Scientist: The target is 5-hydroxyisourate hydrolase: MGSEAKHDPKTATLSSHVLDTSLGTPGKALSMKLFVQNEDGSYKALSSHKTNSDGRVKGFPTLVAGVYKLVFDTDGYYKAMNTECFYPECSVVFRTKLGEHYHVPLLVSPFGYTTYRGS

The starting nanobody, numbered sequentially along its chain: QVQLQESGGGLVQAGGSLRLSCAKSGRGASKLDMGWFRQAPGKEREFVAAIWRIIGTANYADSVKGRFTILRDKGMNTAYLQMNSLEPEDTAVYYCAAAELLTRLPSSVDFWGQGTQVTVSS

In silico complex, binder last:
Amino acid sequence: MGSEAKHDPKTATLSSHVLDTSLGTPGKALSMKLFVQNEDGSYKALSSHKTNSDGRVKGFPTLVAGVYKLVFDTDGYYKAMNTECFYPECSVVFRTKLGEHYHVPLLVSPFGYTTYRGS
Amino acid sequence: QVQLQESGGGLVQAGGSLRLSCAKSGRGASKLDMGWFRQAPGKEREFVAAIWRIIGTANYADSVKGRFTILRDKGMNTAYLQMNSLEPEDTAVYYCAAAELLTRLPSSVDFWGQGTQVTVSS
């Protein structure tokens, strides 16, 4: 397997964006970790990130084809705002193919979350 | 290119109602959240309301909550802002806004309409 920049047929690329639906604001300064799934089904940590003031992550590594997991530290985010959150964390597991871009946003409140493949 | 076209502005007496509409068109428009911002003379553009297409819920600025309702048609290409119990402080140019994930921040907006004037007289 090989890797390169976005839309390169040898790699996959990733972006993410957090919206706090309880406030209607970007979910800024929200920490997350990216994992890749091993052959045995376990997960290996690849990188850690924190959303910027727009609620976006810059600088995910380029990926190869595989299964990946993003884990969002929603408890830490809401604790910093002195707000109780039902979720100790929120996660999404997704598949990648070479030559594609994957936008994986999180719409979150203390009581519910939604993720989907965006643009 | 995505385009937004507002309509429905005008002059109304305090306590009255208006309905604004915004039609979106162009490649990629179906993927966009829609909302409204407004700008009074000499002030910054401020958030009014948004509707998030994926979860189907709306968010409102505190100053308009309970008086304004954002709606969308079945085709999802037109958003409406129903404005009731209008006050002189609601006088502004109202801008339709669209983005893949629309927030209360003007910097989150990918596409703006040209604006429509709402004037509320006492």
């Amino acid at each position: 397997m090989g890797s390169e920049a976005k839309h390169d047929p040898k790699t996959a690329t990733l972006s993410s964006h957090v919206l706090d639906t309880s406030l209607g604001t970007p979910g800024k300064a929200l920490s997350m970790k990216l994992f890749v799934q091993n052959e045995d089904g376990s997960y290996k940590a690849l990188s850690s990130h924190k959303t910027n003031s727009d609620g976006r992550v810059k600088g995910f590594p380029t990926l190869v084809a595989g299964v990946y997991k993003l884990v969002f530290d929603t408890d830490g985010y809401y604790k910093a705002m002195n707000t109780e959150c039902f979720y100790p964390e929120c996660s999404v597991v997704f598949r990648t193919k070479l030559g594609e871009h994957y936008h994986v946003p999180l719409l979150v409140s203390p009581f519910g979350y939604t993720t989907y493949r965006g643009s | 290119q995505v385009q937004l076209q507002e309509s429905g502005g005008g002059l109304v007496q305090a306590g009255g109602s208006l309905r604004l509409s915004c039609a979106k068109s162009g490649r990629g428009a179906s993927k966009l959240d829609m909302g409204w911002f407004r700008q009074a003379p000499g002030k910054e553009r401020e958030f009014v309301a948004a509707i998030w297409r994926i979860i189907g819920t709306a968010n409102y600025a505190d100053s308009v909550k309970g008086r304004f309702t954002i709606l969308r048609d079945k085709g999802m290409n037109t958003a409406y802002l129903q404005m009731n119990s209008l006050e002189p402080e609601d006088t502004a140019v109202y801008y339709c806004a669209a983005a893949e994930l629309l927030t209360r921040l003007p910097s989150s907006v990918d596409f703006w309409g040209q604006g429509t004037q709402v004037t509320v007289s006492s």

Colleague: All structures and binding effects here come from computation, not measurement.

Scientist: Is predicted binding weaker or stronger with Glu100→Ser + Arg104→Thr?

Colleague: Much weaker, with no reliable pose. In CDR3, Glu100 hydrogen-bonds to the target's Ser119, and Arg104 to the backbone of its Leu23 and Gly24. Shorter side chains may not reach as far, though either mutation could be responsible.

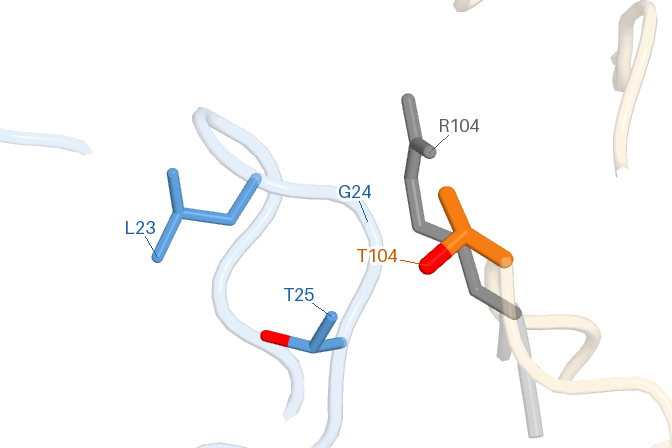
Arg104→Thr near target Leu23, Gly24 and Thr25, with the old side chain gray, the new one orange and target residues blue. Here and below, any dashes link polar atoms that lie close in one sampled model; some don't hold up in repeat predictions, and the text doesn't count them.

Scientist: Would Thr103→Ile be worth keeping?

Colleague: No, predicted binding falls sharply and the placement becomes uncertain. Thr103 in CDR3 nestles against the target's Leu19, Thr25 and Pro26. Isoleucine replaces its hydroxyl with a larger nonpolar group, which may not fit.

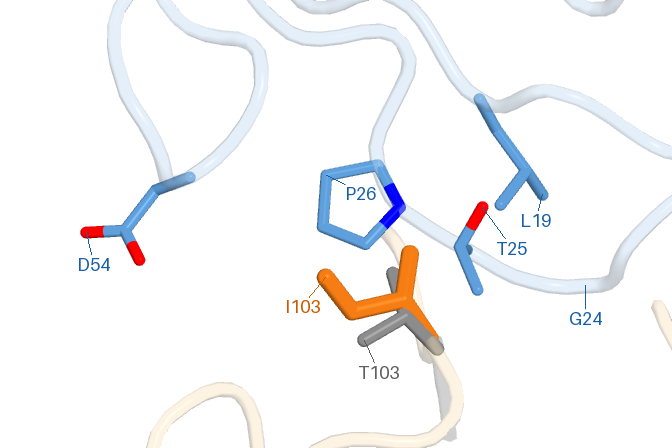
Thr103→Ile overlaid on the earlier pose, near target Leu19, Thr25 and Pro26.

Scientist: What happens if we go with Ile54→Val + Leu105→Arg?

Colleague: Modelled binding gets far weaker, without a dependable pose. Ile54 in CDR2 meets the target's Leu107 and Tyr116, while Leu105 in CDR3 covers its Pro26. Valine trims one nonpolar contact surface and arginine brings charge to the other, so both are suspects.

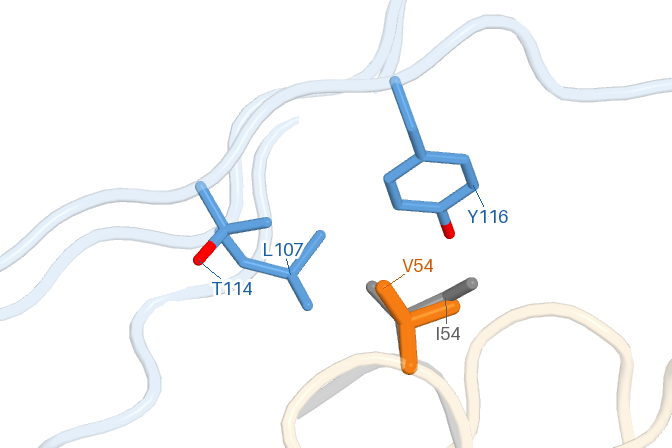
Ile54→Val near target Leu107, Thr114 and Tyr116.

Scientist: What would you anticipate from Ile54→Leu + Leu101→Gln?

Colleague: A steep predicted decline, and no clear docking position. Leu101 in CDR3 lies against the target's His17, Leu19 and Leu107. A polar amide probably suits that largely hydrophobic patch poorly, but the altered branching at binder position 54 could also matter.

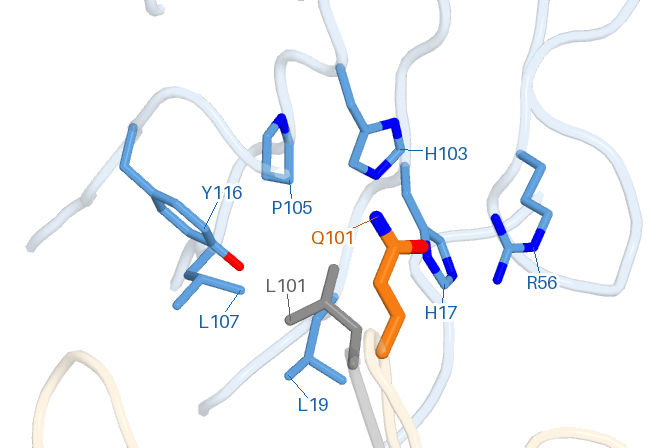
Leu101→Gln overlaid on the earlier pose, near target His17, Leu19 and Leu107.

Scientist: Weaker or stronger with Leu105→Trp?

Colleague: Far weaker in the prediction, which finds no convincing pose. Tryptophan is hydrophobic too, so the contact with the target's Pro26 seems to depend on leucine's size or shape.

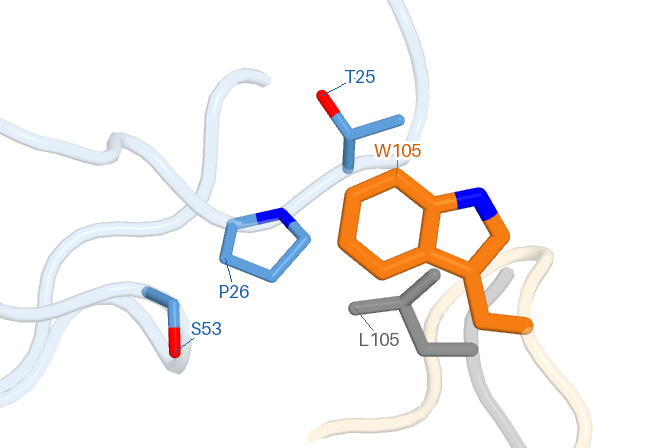
Leu105→Trp near target Thr25, Pro26 and Ser53.

Scientist: If we adopt Leu101→Pro + Leu102→Met, is that worth keeping?

Colleague: Yes, predicted binding improves, and this becomes the working design. Pro101 retains the contacts with the target's His17, Leu19 and Leu107, while Met102, like the leucine, only grazes Leu19. The binder's Glu100 gains backbone hydrogen bonds to the target's His17 and His103 and also rests against His103, although the binder's Ile54 loses touch with target Leu107. Proline may hold CDR3 in a favorable shape, but this pair alone can't establish that.

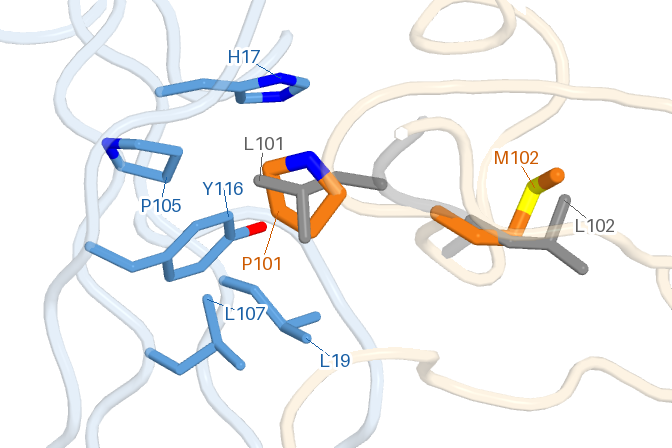
Leu101→Pro + Leu102→Met near target His17, Leu19 and Leu107.

Scientist: What happens with Asn59→Gln + Pro101→Thr?

Colleague: Computed binding drops far below the working design's, and the pose is unresolved. Asn59 in CDR2 only brushes the target's Gly24, whereas Pro101 sits on the hydrophobic patch. Trading its ring for a hydroxyl-bearing side chain seems the likelier cause.

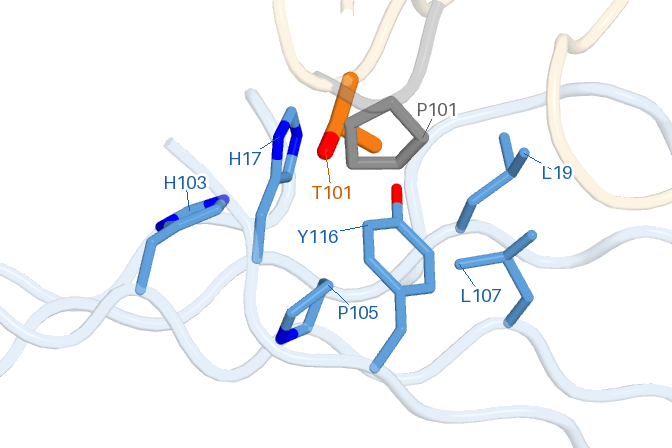
Pro101→Thr near target His17, Leu19 and Leu107.

Scientist: What would you expect from Ile54→Val alone?

Colleague: Essentially no predicted change, so we keep isoleucine. Valine still reaches the target's Tyr116, though the binder's Ser108 loses a contact with target Asp54. This points toward Leu105→Arg in the earlier pair, but that design had a different CDR3.

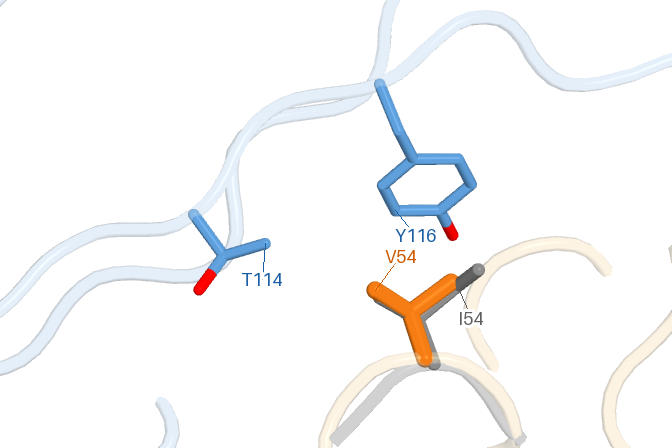
Ile54→Val near target Thr114 and Tyr116.

Scientist: Is the binder weaker or stronger with Ile55→Val + Arg104→Trp?

Colleague: Predicted to be much weaker, with no settled pose. Ile55 in CDR2 touches the target's Leu107. Arg104 lies along its Gly24 and Thr25, with a backbone-to-backbone hydrogen bond to Gly24. Valine may fall short, or tryptophan's bulk may disturb that pairing.

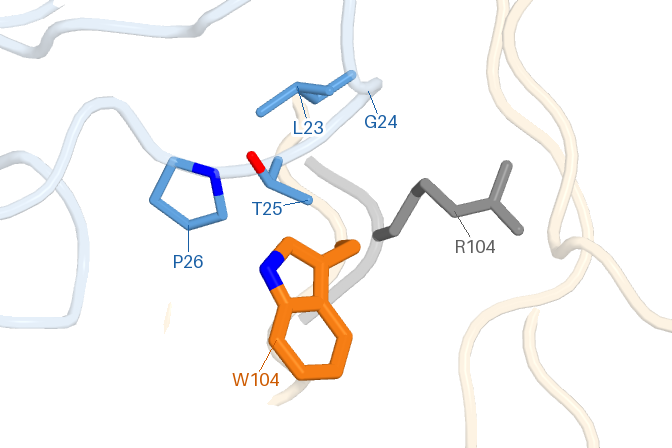
Arg104→Trp near target Leu23, Gly24, Thr25 and Pro26.

Scientist: Would Gly28→Asn + Arg53→Thr be worth adopting?

Colleague: Yes, modelled binding improves, and both enter the working design. Position 28 in CDR1 skims the target's Ser119 before and after. In CDR2, Arg53 only glances off the target's Tyr116, and threonine makes no lasting contact. The binder's Lys31 gains a hydrogen bond to the backbone of target Arg117, while its Arg104 and Ser108 lose contacts with target Thr25 and Asp54, respectively. The benefit may be indirect, through loop shape, and neither mutation can take sole credit.

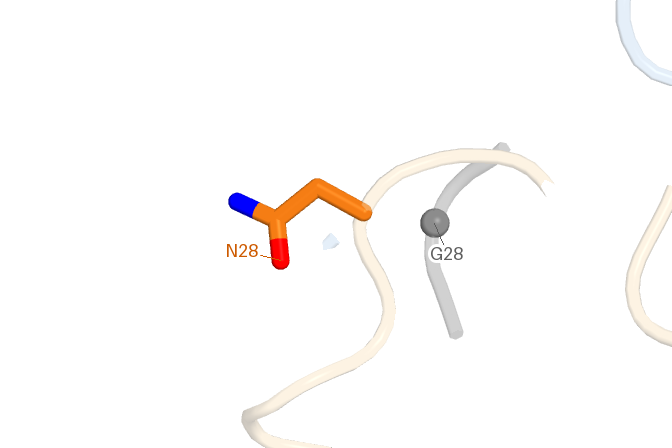
Gly28→Asn, with the old binder overlaid on the new pose and no target residue close enough to draw.

Scientist: What happens if we go back with Met102→Leu?

Colleague: Predicted binding improves, so leucine returns to the working design. Either side chain makes only marginal contact with the target's Leu19, but the binder's Ser108 regains its contact with target Asp54, perhaps through a shift in CDR3. This suggests proline drove the earlier paired gain.

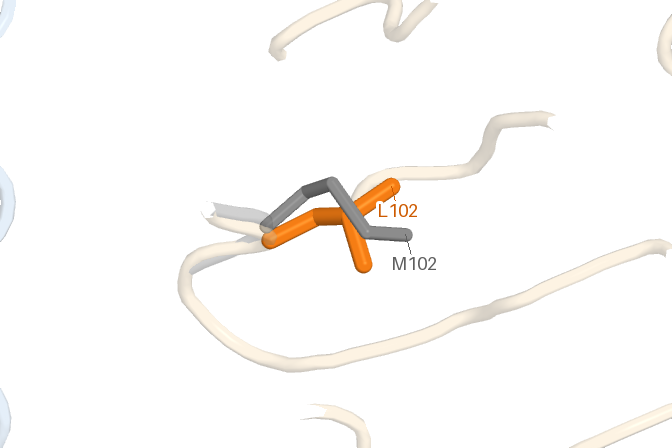
Met102→Leu, with no target residue close enough to draw.

Scientist: What do you anticipate for Asn28→Thr + Pro101→Leu?

Colleague: A large computed decline, leaving the pose in doubt. The backbone of Asn28 now hydrogen-bonds to the target's Ser119, and threonine might shift it. Leucine covered the hydrophobic patch in the starting design, but lacks proline's backbone constraint. The two effects can't be separated.

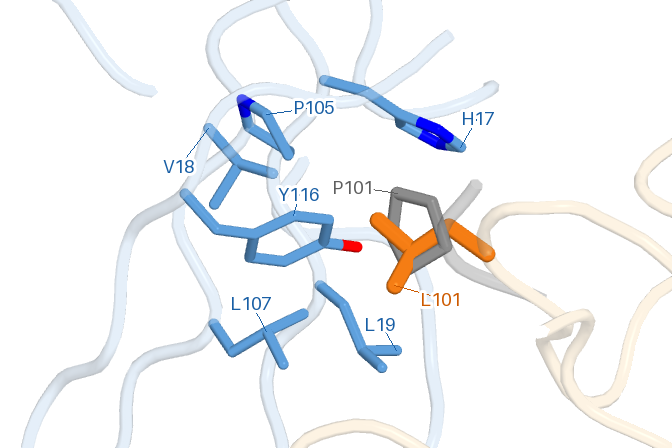
Pro101→Leu near target His17, Leu19 and Leu107.

Scientist: Weaker or stronger with Lys31→Arg + Ser108→Ile?

Colleague: Far weaker as modelled, with no trustworthy placement. Lys31 in CDR1 bonds to the backbone of the target's Arg117, and arginine keeps the charge but alters the geometry. Ser108 in CDR3 touches the target's Asp54 and hydrogen-bonds through its backbone to target Arg56, a polar setting that may not suit isoleucine.

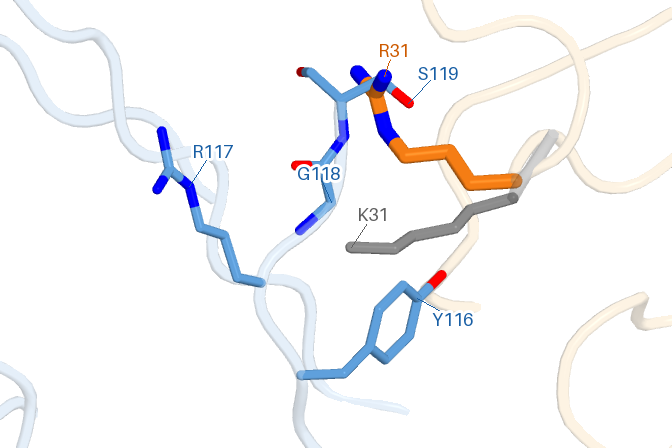
Lys31→Arg overlaid on the earlier pose, near target Arg117, Gly118 and Ser119.

Scientist: Is Trp52→Tyr + Ile55→Asn worth keeping?

Colleague: No, predicted binding declines greatly. In CDR2, Trp52 spans the target's Leu19, Thr21 and Gly24, whereas tyrosine reaches only Leu19. Ile55 meets the target's Leu107 and Thr114, whereas asparagine holds no stable contact. Both losses suggest this surface needs broad nonpolar coverage.

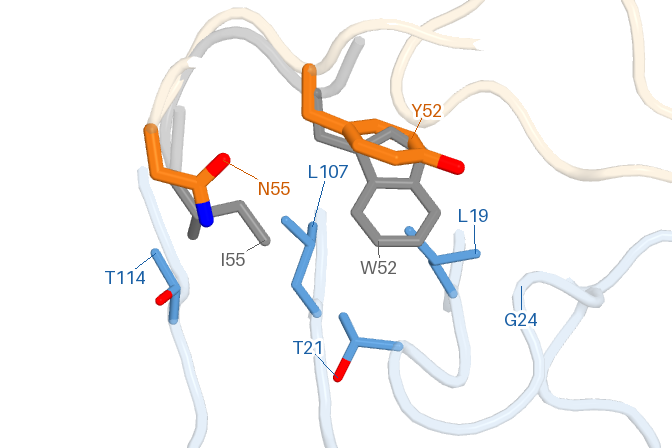
Trp52→Tyr + Ile55→Asn near target Leu19, Thr21, Gly24, Leu107 and Thr114.

Scientist: What happens with Lys31→Glu + Glu100→Asn?

Colleague: Binding is expected to weaken drastically, and no firm pose emerges. Glutamate at binder position 31 can't donate lysine's hydrogen bond to target Arg117. Glu100 lies against the target's His103, Tyr116, Gly118 and Ser119, hydrogen-bonding to His103 and Ser119, and the shorter, neutral asparagine may not sustain that network.

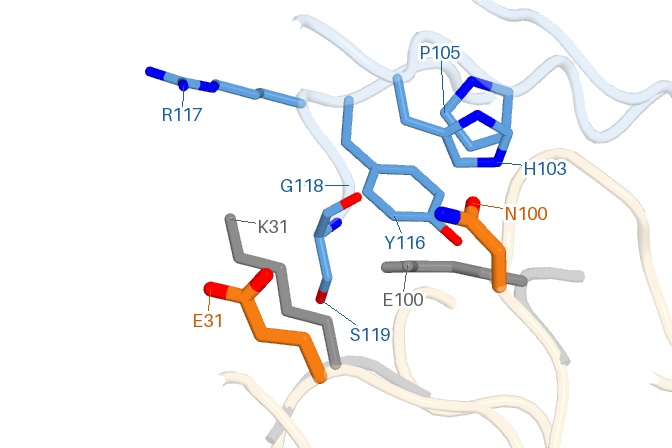
Lys31→Glu + Glu100→Asn overlaid on the earlier pose, near target His103, Tyr116, Arg117 and Ser119.

Scientist: What would you expect from Trp52→Ala + Leu105→His?

Colleague: A major predicted decline, with the docking uncertain. Alanine removes the ring covering the target's Leu19, Thr21 and Gly24, and histidine offers its Pro26 a flat, polar partner in place of leucine. Either could be enough.

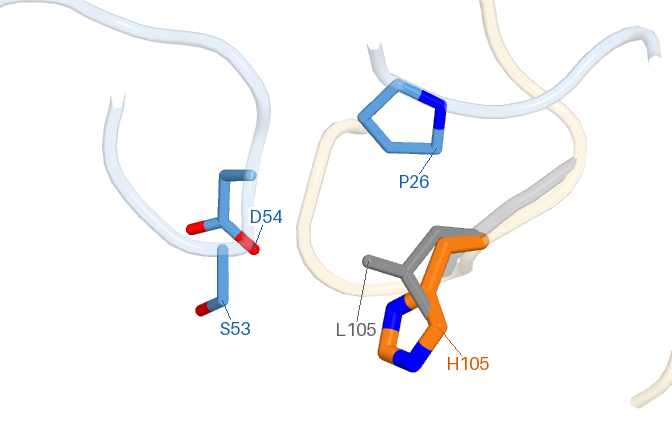
Leu105→His overlaid on the earlier pose, near target Pro26, Ser53 and Asp54.

Scientist: Weaker or stronger with Ser108→Ile alone?

Colleague: Much weaker by prediction, and without a credible pose. Isoleucine may crowd the target's Asp54 and disturb the backbone hydrogen bond to its Arg56. This mutation could account for the earlier decline with Lys31→Arg, leaving arginine's own effect unknown.

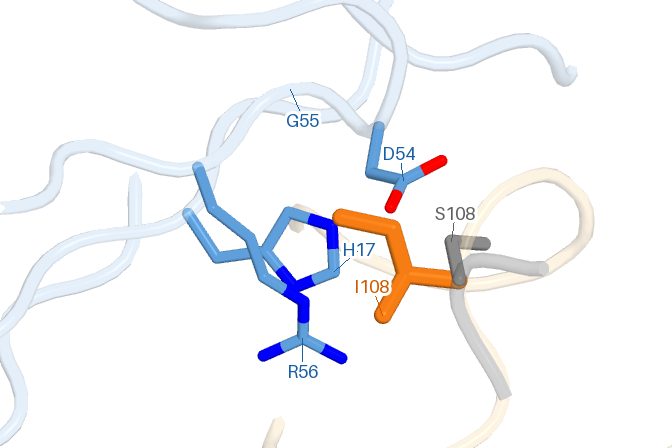
Ser108→Ile overlaid on the earlier pose, near target Asp54, Gly55 and Arg56.

Scientist: Would Ile54→Gly + Pro101→Thr be worth adopting?

Colleague: No, computed binding falls heavily and the pose is indeterminate. Glycine removes the side chain touching the target's Tyr116, and threonine again brings polarity to its hydrophobic patch. Both designs with Thr101 fare badly, though each carries a second mutation.

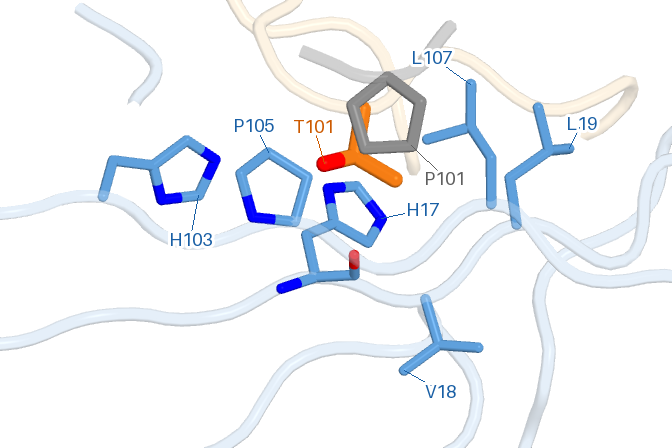
Pro101→Thr overlaid on the earlier pose, near target His17, Leu19 and Leu107.

Scientist: Which design comes out best overall?

Colleague: The one with Gly28→Asn + Arg53→Thr + Leu101→Pro. Its predicted binding is far better than the starting design's, and its modelled interface is confident: QVQLQESGGGLVQAGGSLRLSCAKSGRNASKLDMGWFRQAPGKEREFVAAIWTIIGTANYADSVKGRFTILRDKGMNTAYLQMNSLEPEDTAVYYCAAAEPLTRLPSSVDFWGQGTQVTVSS

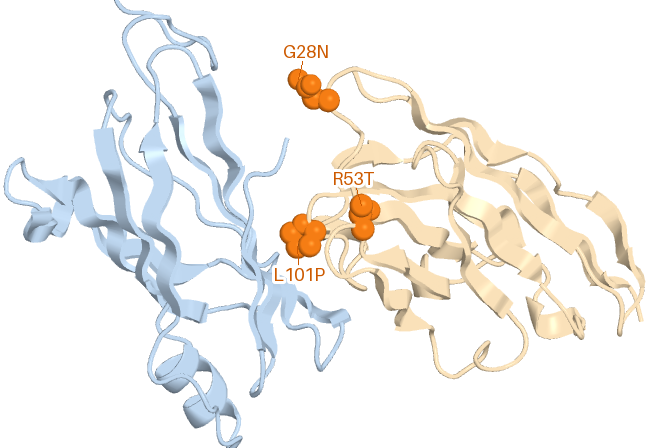
The whole final complex, with the target pale blue, the binder pale orange and side chains that differ from the start as orange spheres.

Scientist: So what does this target want from a binder?

Colleague: The predictions favor closely fitted, mostly nonpolar contacts at the center. Pro101 covers the target's His17, Leu19 and Leu107, a small Thr103 and an aliphatic Leu105 meet its Pro26, and Trp52's broad ring spans its Leu19, Thr21 and Gly24. Ile55 covers target Leu107 and Thr114, while isoleucine or valine at 54 suits target Tyr116.

Around these, they favor polar anchors. The binder's Glu100, Lys31 and Asn28 hold the target's tail from Arg117 to Ser119, and Arg104 pairs backbones with target Gly24. Ser107 hydrogen-bonds to target Asp54, a small Ser108 sits beside that residue, and Asp110 forms a salt bridge with target Arg56. Away from close contact, they favor leucine over methionine at binder position 102, and Thr53 together with Asn28.

The clearest things to avoid are the bulkier replacements at binder positions 103, 105 and 108. Paired mutations also argue, less directly, against polar side chains at 55 or 101, a smaller one at 52, or shortening Glu100.